Engineer: How does a small binder cover a helical surface where aromatic and aliphatic side chains lie among positive charges? The target is a STAS domain-containing protein from a Myxococcales bacterium.

Target sequence: MNELDFKADEFEVAANRDGEELLLRTSGTADARVEPDLAALLDRVHVRVLGDGIRRVIVDLRELEFMNSSCFKGFVTWIVRVRRLPEPEQYHIRFRPSAQHHWQKRSLHAISYFGGELVTIEGT

Starting 73-residue minibinder: MDEERRREREDREIAELEKGLEELEREAVEAARAYRRRRKSGGSYDDSWYYFYLWLIEMLRKIIEEKRRRRRQ

Predicted complex (target, then binder):
């Protein structure tokens, strides 16, 4: 849990495990300065999910005010990595977007093509 | 493992990716229009989203081509 948390001046990720699910609650503003840190966090998430038998990761974006497009590249890289796993090791990624930030849904829809059945976007 | 089922699954995946590519290309056109409008107005629109869609298109094309190469082998 501690290794999956991340906190910067304006951006935070809090990780909570519930059974076979891992919840990543994001908040604040993710600009280009945090892109490498987000990529590193997703790498740690990937390793932990595989090691602990987690079947689904929920990325909660409801409290996220802003995300730079370069940070969305991190999600794409992560999705492609999961898709390239052997099928029994593949896990699901679910994005929980904000109802207030319609730009999230457009961007998430675009990146979901990389995940096929492995990626869902709530509310769609 | 059943080779025919694997090939059929791969063909479906390629078709789905190609459909996604068409959608991304349409979204990139829309983003380009927004980019041009922002330039005219001295704009508040973030033009990095146009480049983001171009990056997605290039990435998806590479994935599709890789899968097509493997399918032909």
């Amino acid at each position: 849990m501690n290794e999956l948390d991340f906190k910067a001046d304006e951006f935070e990720v809090a990780a909570n495990r519930d059974g076979e699910e891992l919840l990543l609650r994001t908040s604040g503003t993710a600009d280009a300065r945090v892109e490498p840190d987000l990529a590193a966090l997703l790498d740690r998430v990937h390793v932990r999910v595989l090691g602990d038998g987690i079947r689904r990761v929920i990325v909660d974006l409801r409290e996220l005010e802003f995300m730079n497009s370069s940070c969305f590249k991190g999600f794409v890289t992560w999705i492609v990595r999961v898709r390239r796993l052997p099928e029994p090791e593949q896990y699901h990624i679910r994005f929980r977007p904000s109802a207030q930030h319609h730009w999230q849904k457009r961007s998430l829809h675009a990146i979901s093509y990389f995940g096929g059945e492995l990626v869902t976007i709530e509310g769609t | 493992m059943d080779e025919e089922r694997r090939r059929e699954r791969e063909d479906r995946e390629i078709a789905e990716l190609e459909k996604g590519l068409e959608e991304l290309e349409r979204e990139a056109v829309e983003a380009a229009r927004a980019y041009r409008r922002r330039r005219k107005s001295g704009g508040s629109y973030d033009d990095s989203w146009y480049y983001f869609y171009l990056w997605l298109i290039e990435m998806l094309r590479k994935i599709i081509e890789e899968k097509r190469r493997r399918r032909r082998q």

Analyst: The binder's second helix lays Trp49, Phe52 and Trp55 against target residues Ser69, Phe72, Lys73 and Val76, and gathers aliphatic side chains around target Phe114. Its first helix meets target Ala110 and Tyr113. Every structure and outcome here is computed, not measured.

Engineer: What do the binder replacements E23D and L56I do?

Analyst: Glu23 rests on target Tyr113, and Leu56 on target Val76 and Phe114. The mutant ranks lower than the start. Ile56 adds target Ala110, but Asp23 hardly reaches Tyr113. The shorter acid may be responsible, though neither replacement is isolated.

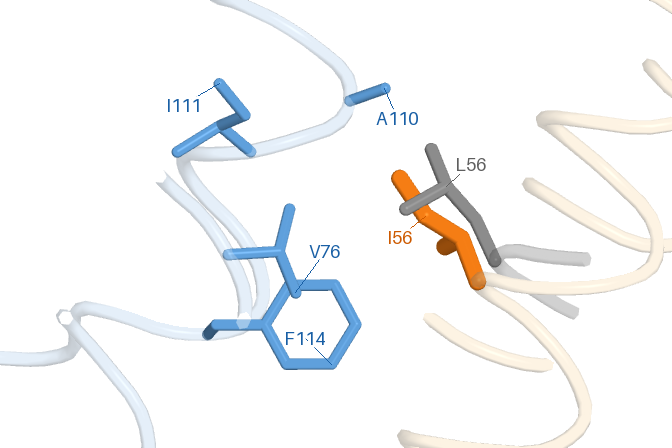
L56I near target Val76, Ala110, Ile111 and Phe114, with the old side chain gray, the new orange and target residues blue. Each close-up shows one of several predicted models, with close polar atoms joined by dashes; the text follows the consensus of the predictions, so the two can differ.

Engineer: What about S48N with L60Y?

Analyst: Ser48 hydrogen-bonds to target Ser69, and Leu60 touches target Phe114. Computed binding goes down. Tyr60 hydrogen-bonds to the target backbone at Ala110 and Phe114, while Asn48 only grazes Ser69. The new bonds may not repay the lost one.

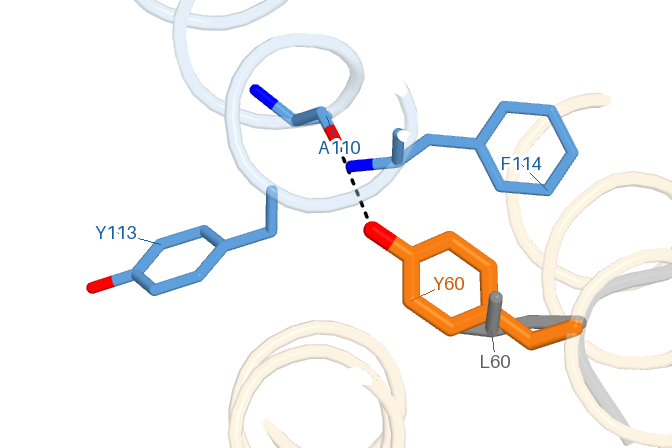
L60Y beside target Ala110, Tyr113 and Phe114.

Engineer: And G20I with Y53F?

Analyst: Gly20 just brushes target Tyr113, and Tyr53 contacts target Ala110. This mutant scores far below the current lead, with no reliable placement on the target. Isoleucine might crowd the interface, or the tyrosine hydroxyl might matter.

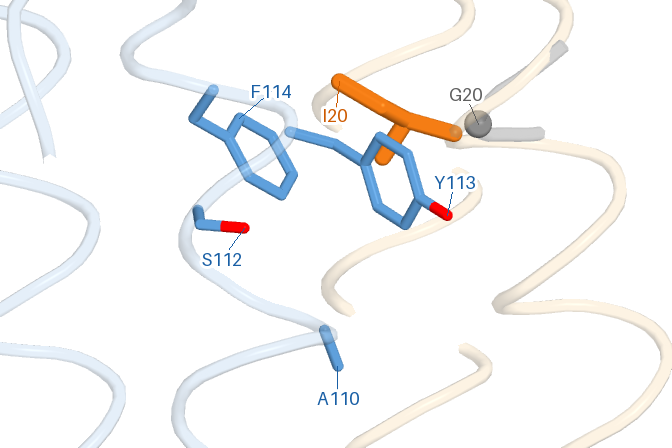
G20I laid onto the earlier design's pose, near target Ala110, Ser112, Tyr113 and Phe114.

Engineer: How does E30M fare?

Analyst: Glu30 has no persistent target contact. Predicted affinity is about the same. Met30 finds no partner either, which probably explains the indifference.

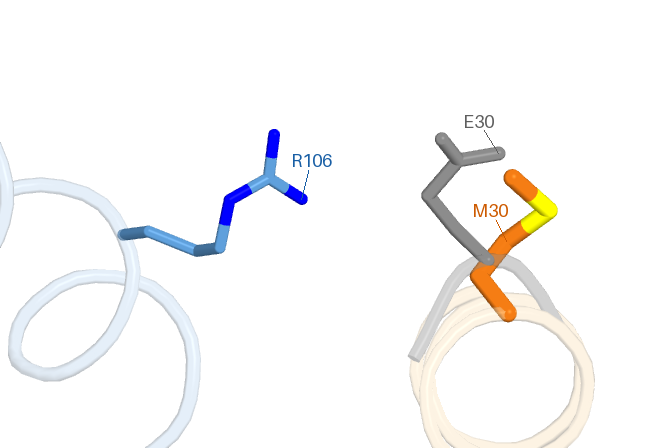
E30M with target Arg106.

Engineer: What happens with G20R and Y53H?

Analyst: The glycine skims target Tyr113, and the tyrosine meets target Ala110. The mutant underperforms in silico. Arg20 lies against Tyr113, but His53 disengages, binder Glu23 loses Tyr113, and binder Leu24 trades Ala110 for Tyr113. Accommodating arginine may disturb the neighbouring packing.

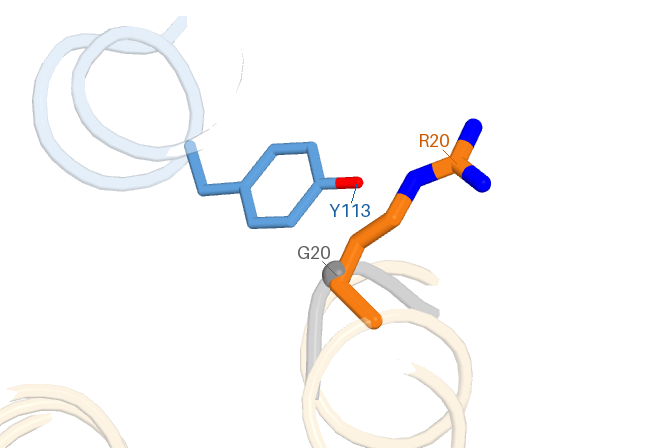
G20R beside target Tyr113.

Engineer: And R9K with E30Y?

Analyst: Arg9 forms a salt bridge with target Glu87, while Glu30 is unpartnered. The ranking hardly moves. Lys9 keeps the bridge and Tyr30 makes no lasting contact, so either positive side chain seems adequate at position 9.

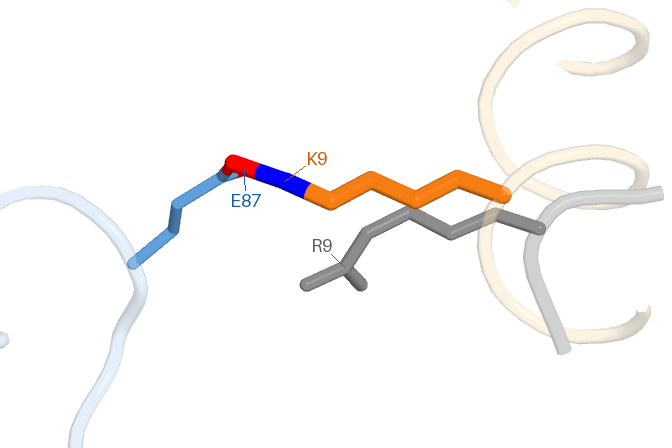
R9K beside target Glu87.

Engineer: What about E23S with E30A?

Analyst: Of the two glutamates, only Glu23 engages the target, at Tyr113. Computed binding is essentially unchanged. Ser23 still touches that ring and Ala30 stays free, suggesting that neither negative charge is needed.

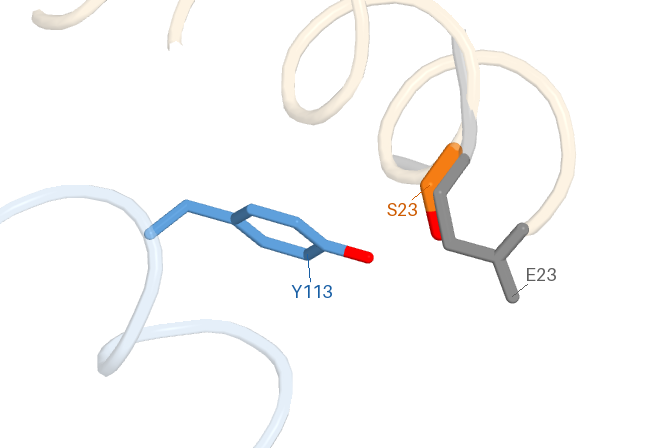
E23S beside target Tyr113.

Engineer: How do L24N and E27L compare?

Analyst: Leu24 sits on target Ala110, and Glu27 scarcely meets target Arg106. Predicted affinity is higher, and this mutant becomes the current lead. Asn24 keeps the Ala110 contact and hydrogen-bonds to its backbone, while Leu27 lies against Arg106 and Ala110. Binder Lys67 also leaves the vicinity of the like-charged target Arg83. An amide satisfying a backbone group and a leucine covering arginine's hydrocarbon stem could both contribute.

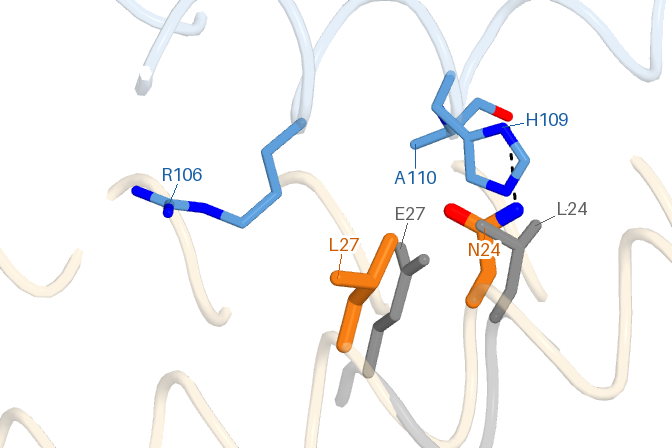
E27L and L24N near target Arg106, His109 and Ala110.

Engineer: What does M59R do?

Analyst: Met59 leans on target Phe114. The mutant scores about level with the current lead. Arg59 keeps that contact, plausibly through its methylene groups, although binder Leu56 loses target Val76.

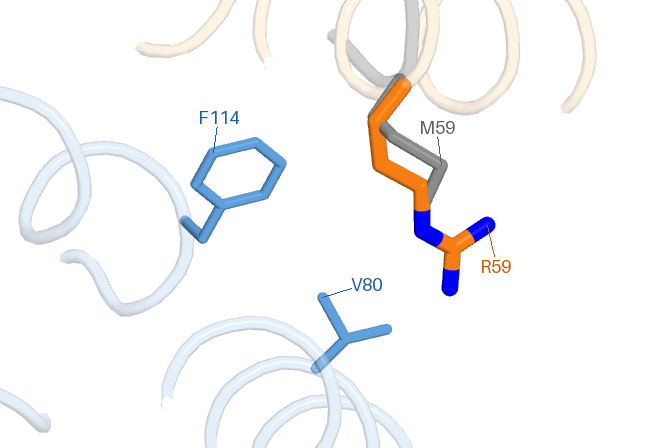
M59R near target Val80 and Phe114.

Engineer: And E16M with G20L?

Analyst: Both original residues only graze target Tyr113. Computed binding goes down sharply, and no dependable complex emerges. Bulk at position 20 is again a suspect, though Met16 cannot be cleared.

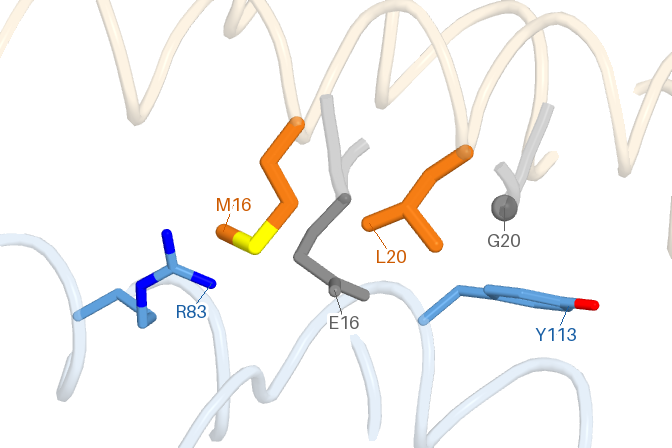
G20L and E16M with target Arg83 and Tyr113.

Engineer: How does L27V fare?

Analyst: Leu27 spans target Arg106 and Ala110. Predicted affinity is lower. Val27 keeps only Arg106, binder Asn24 loses its backbone hydrogen bond, and binder Phe52 loses target Ile111. New polar contacts from binder Glu23 and Glu30 apparently fail to compensate. Valine is probably too short to support the same arrangement.

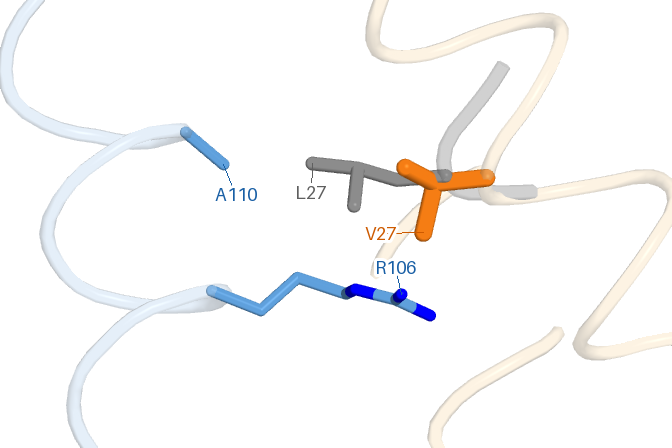
L27V near target Arg106 and Ala110.

Engineer: What about E23F?

Analyst: Glu23 rests against target Tyr113. The mutant outperforms the current lead in silico and takes its place. Phe23 covers target His109, Ala110 and Tyr113, although binder Leu27 and Tyr53 lose Ala110 and binder Lys67 returns near target Arg83. A broad ring likely suits this partly aromatic patch better than a carboxylate does.

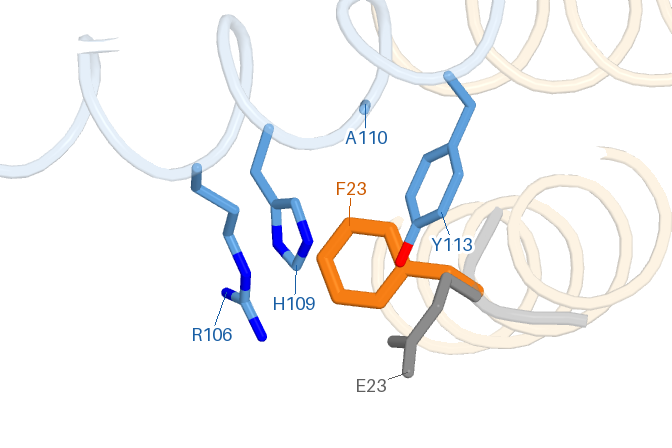
E23F near target Arg106, His109, Ala110 and Tyr113.

Engineer: And E3R with W49F?

Analyst: Glu3 has no regular partner, while Trp49 touches target Ser69, Phe72 and Ser107. Predicted affinity stays about the same. Arg3 remains unengaged and Phe49 drops only Ser107, so the smaller ring seems sufficient.

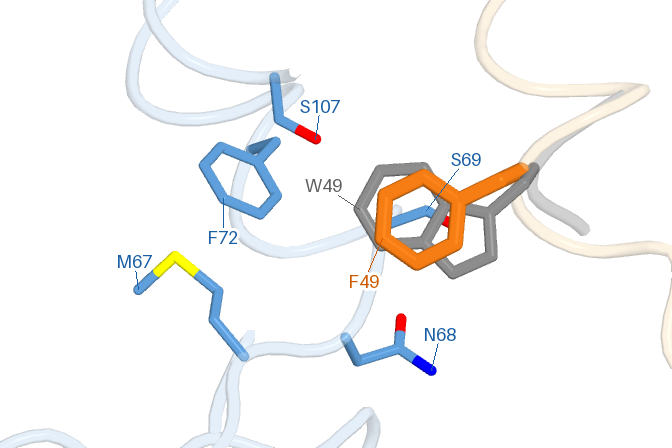
W49F near target Ser69, Phe72 and Ser107.

Engineer: What happens with L17M and M59I?

Analyst: Leu17 brushes target Tyr113, and Met59 contacts target Phe114. The mutant ranks lower. Met17 reaches target Arg83, Ile59 retains Phe114, and more packing appears elsewhere, so the contacts do not explain the decline.

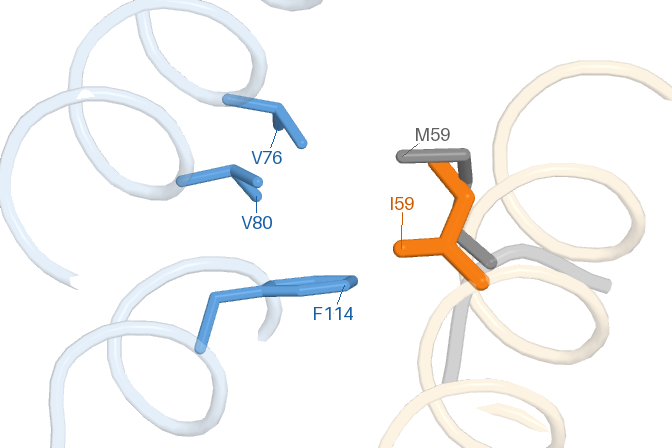
M59I near target Val76, Val80 and Phe114.

Engineer: What about R5E with M59L?

Analyst: Arg5 makes no lasting contact, and Met59 borders target Phe114. Computed binding holds roughly steady. Glu5 is also free, and Leu59 preserves the Phe114 contact, apparently an adequate hydrophobic substitute.

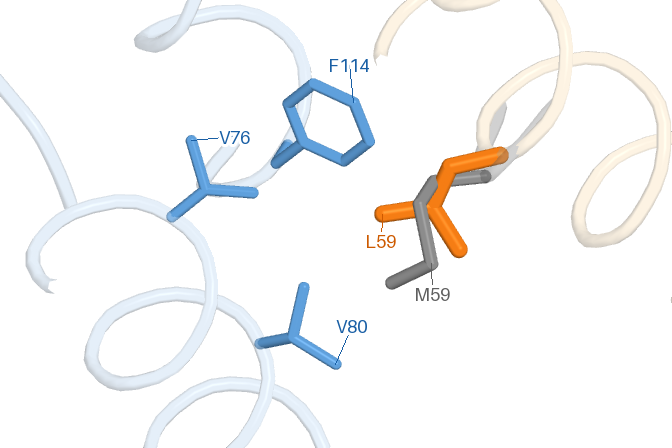
M59L near target Val76, Val80 and Phe114.

Engineer: How do E16H and L56N compare?

Analyst: Glu16 hardly reaches target Tyr113, while Leu56 nestles among target Val76, Ala110, Ile111 and Phe114. The mutant scores above the current lead and replaces it. His16 now lies against Tyr113, whereas Asn56 keeps only Phe114. The ring contact may outweigh the lost packing, but neither replacement can be credited alone.

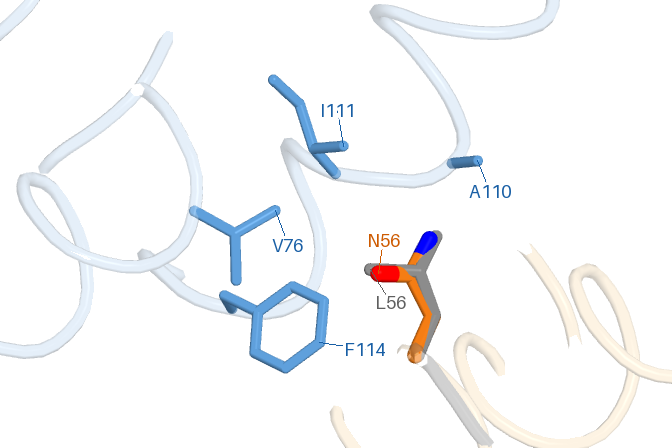
L56N near target Val76, Ala110, Ile111 and Phe114.

Engineer: And G20M with F23L?

Analyst: Gly20 skims target Tyr113, and Phe23 covers target His109, Ala110 and Tyr113. Predicted affinity is far lower, with no trustworthy arrangement to inspect. Crowding at position 20 would fit the earlier mutants, and removing the aromatic ring may add to the cost.

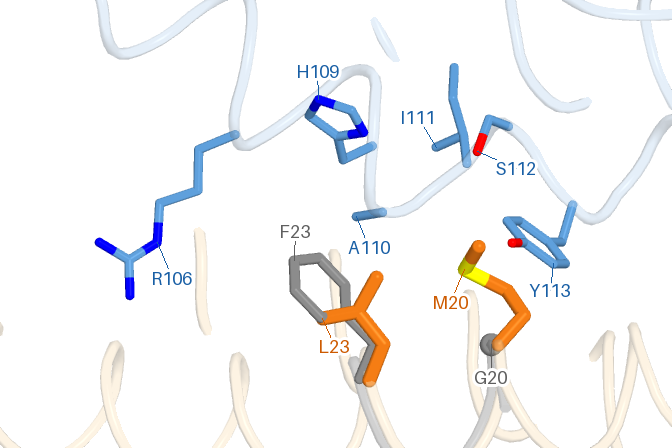
F23L and G20M with target His109, Ala110, Tyr113 and their neighbours.

Engineer: Which design is best overall?

Analyst: The one carrying E16H, E23F, L24N, E27L and L56N. It ranks far higher than the start, and its interface is confidently predicted.

Final sequence: MDEERRREREDREIAHLEKGLEFNERLAVEAARAYRRRRKSGGSYDDSWYYFYLWNIEMLRKIIEEKRRRRRQ

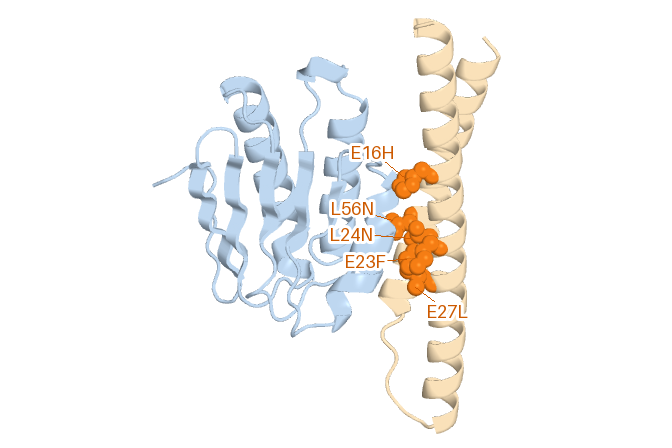
The final complex, with the target pale blue, the binder pale orange and side chains that differ from the start as orange spheres.

Engineer: What does this target want from a binder?

Analyst: On the first helix, the predictions favor rings against target Tyr113: clearly Phe23, and possibly His16. They also favor Asn24, bonded to the backbone of target Ala110, together with leucine rather than valine at position 27.

On the second helix, the favored design keeps Ser48 bonded to target Ser69, and aromatics at 49, 52 and 55 along the target helix from Ser69 to Val76. Binder Met59, Leu60 and Ile63 supply hydrocarbon around target Phe114, joined by Asn56, whose own contribution is unresolved. Position 59 also accepts leucine or arginine, and replacements at the unengaged positions 3, 5 and 30 appear to matter little.

Above all, the predictions favor keeping Gly20. Every mutant that enlarges it ranks lower, and far lower with a hydrophobic side chain, although each carries a second replacement. Added contacts alone are a poor guide, since several mutants gain them while computed binding goes down.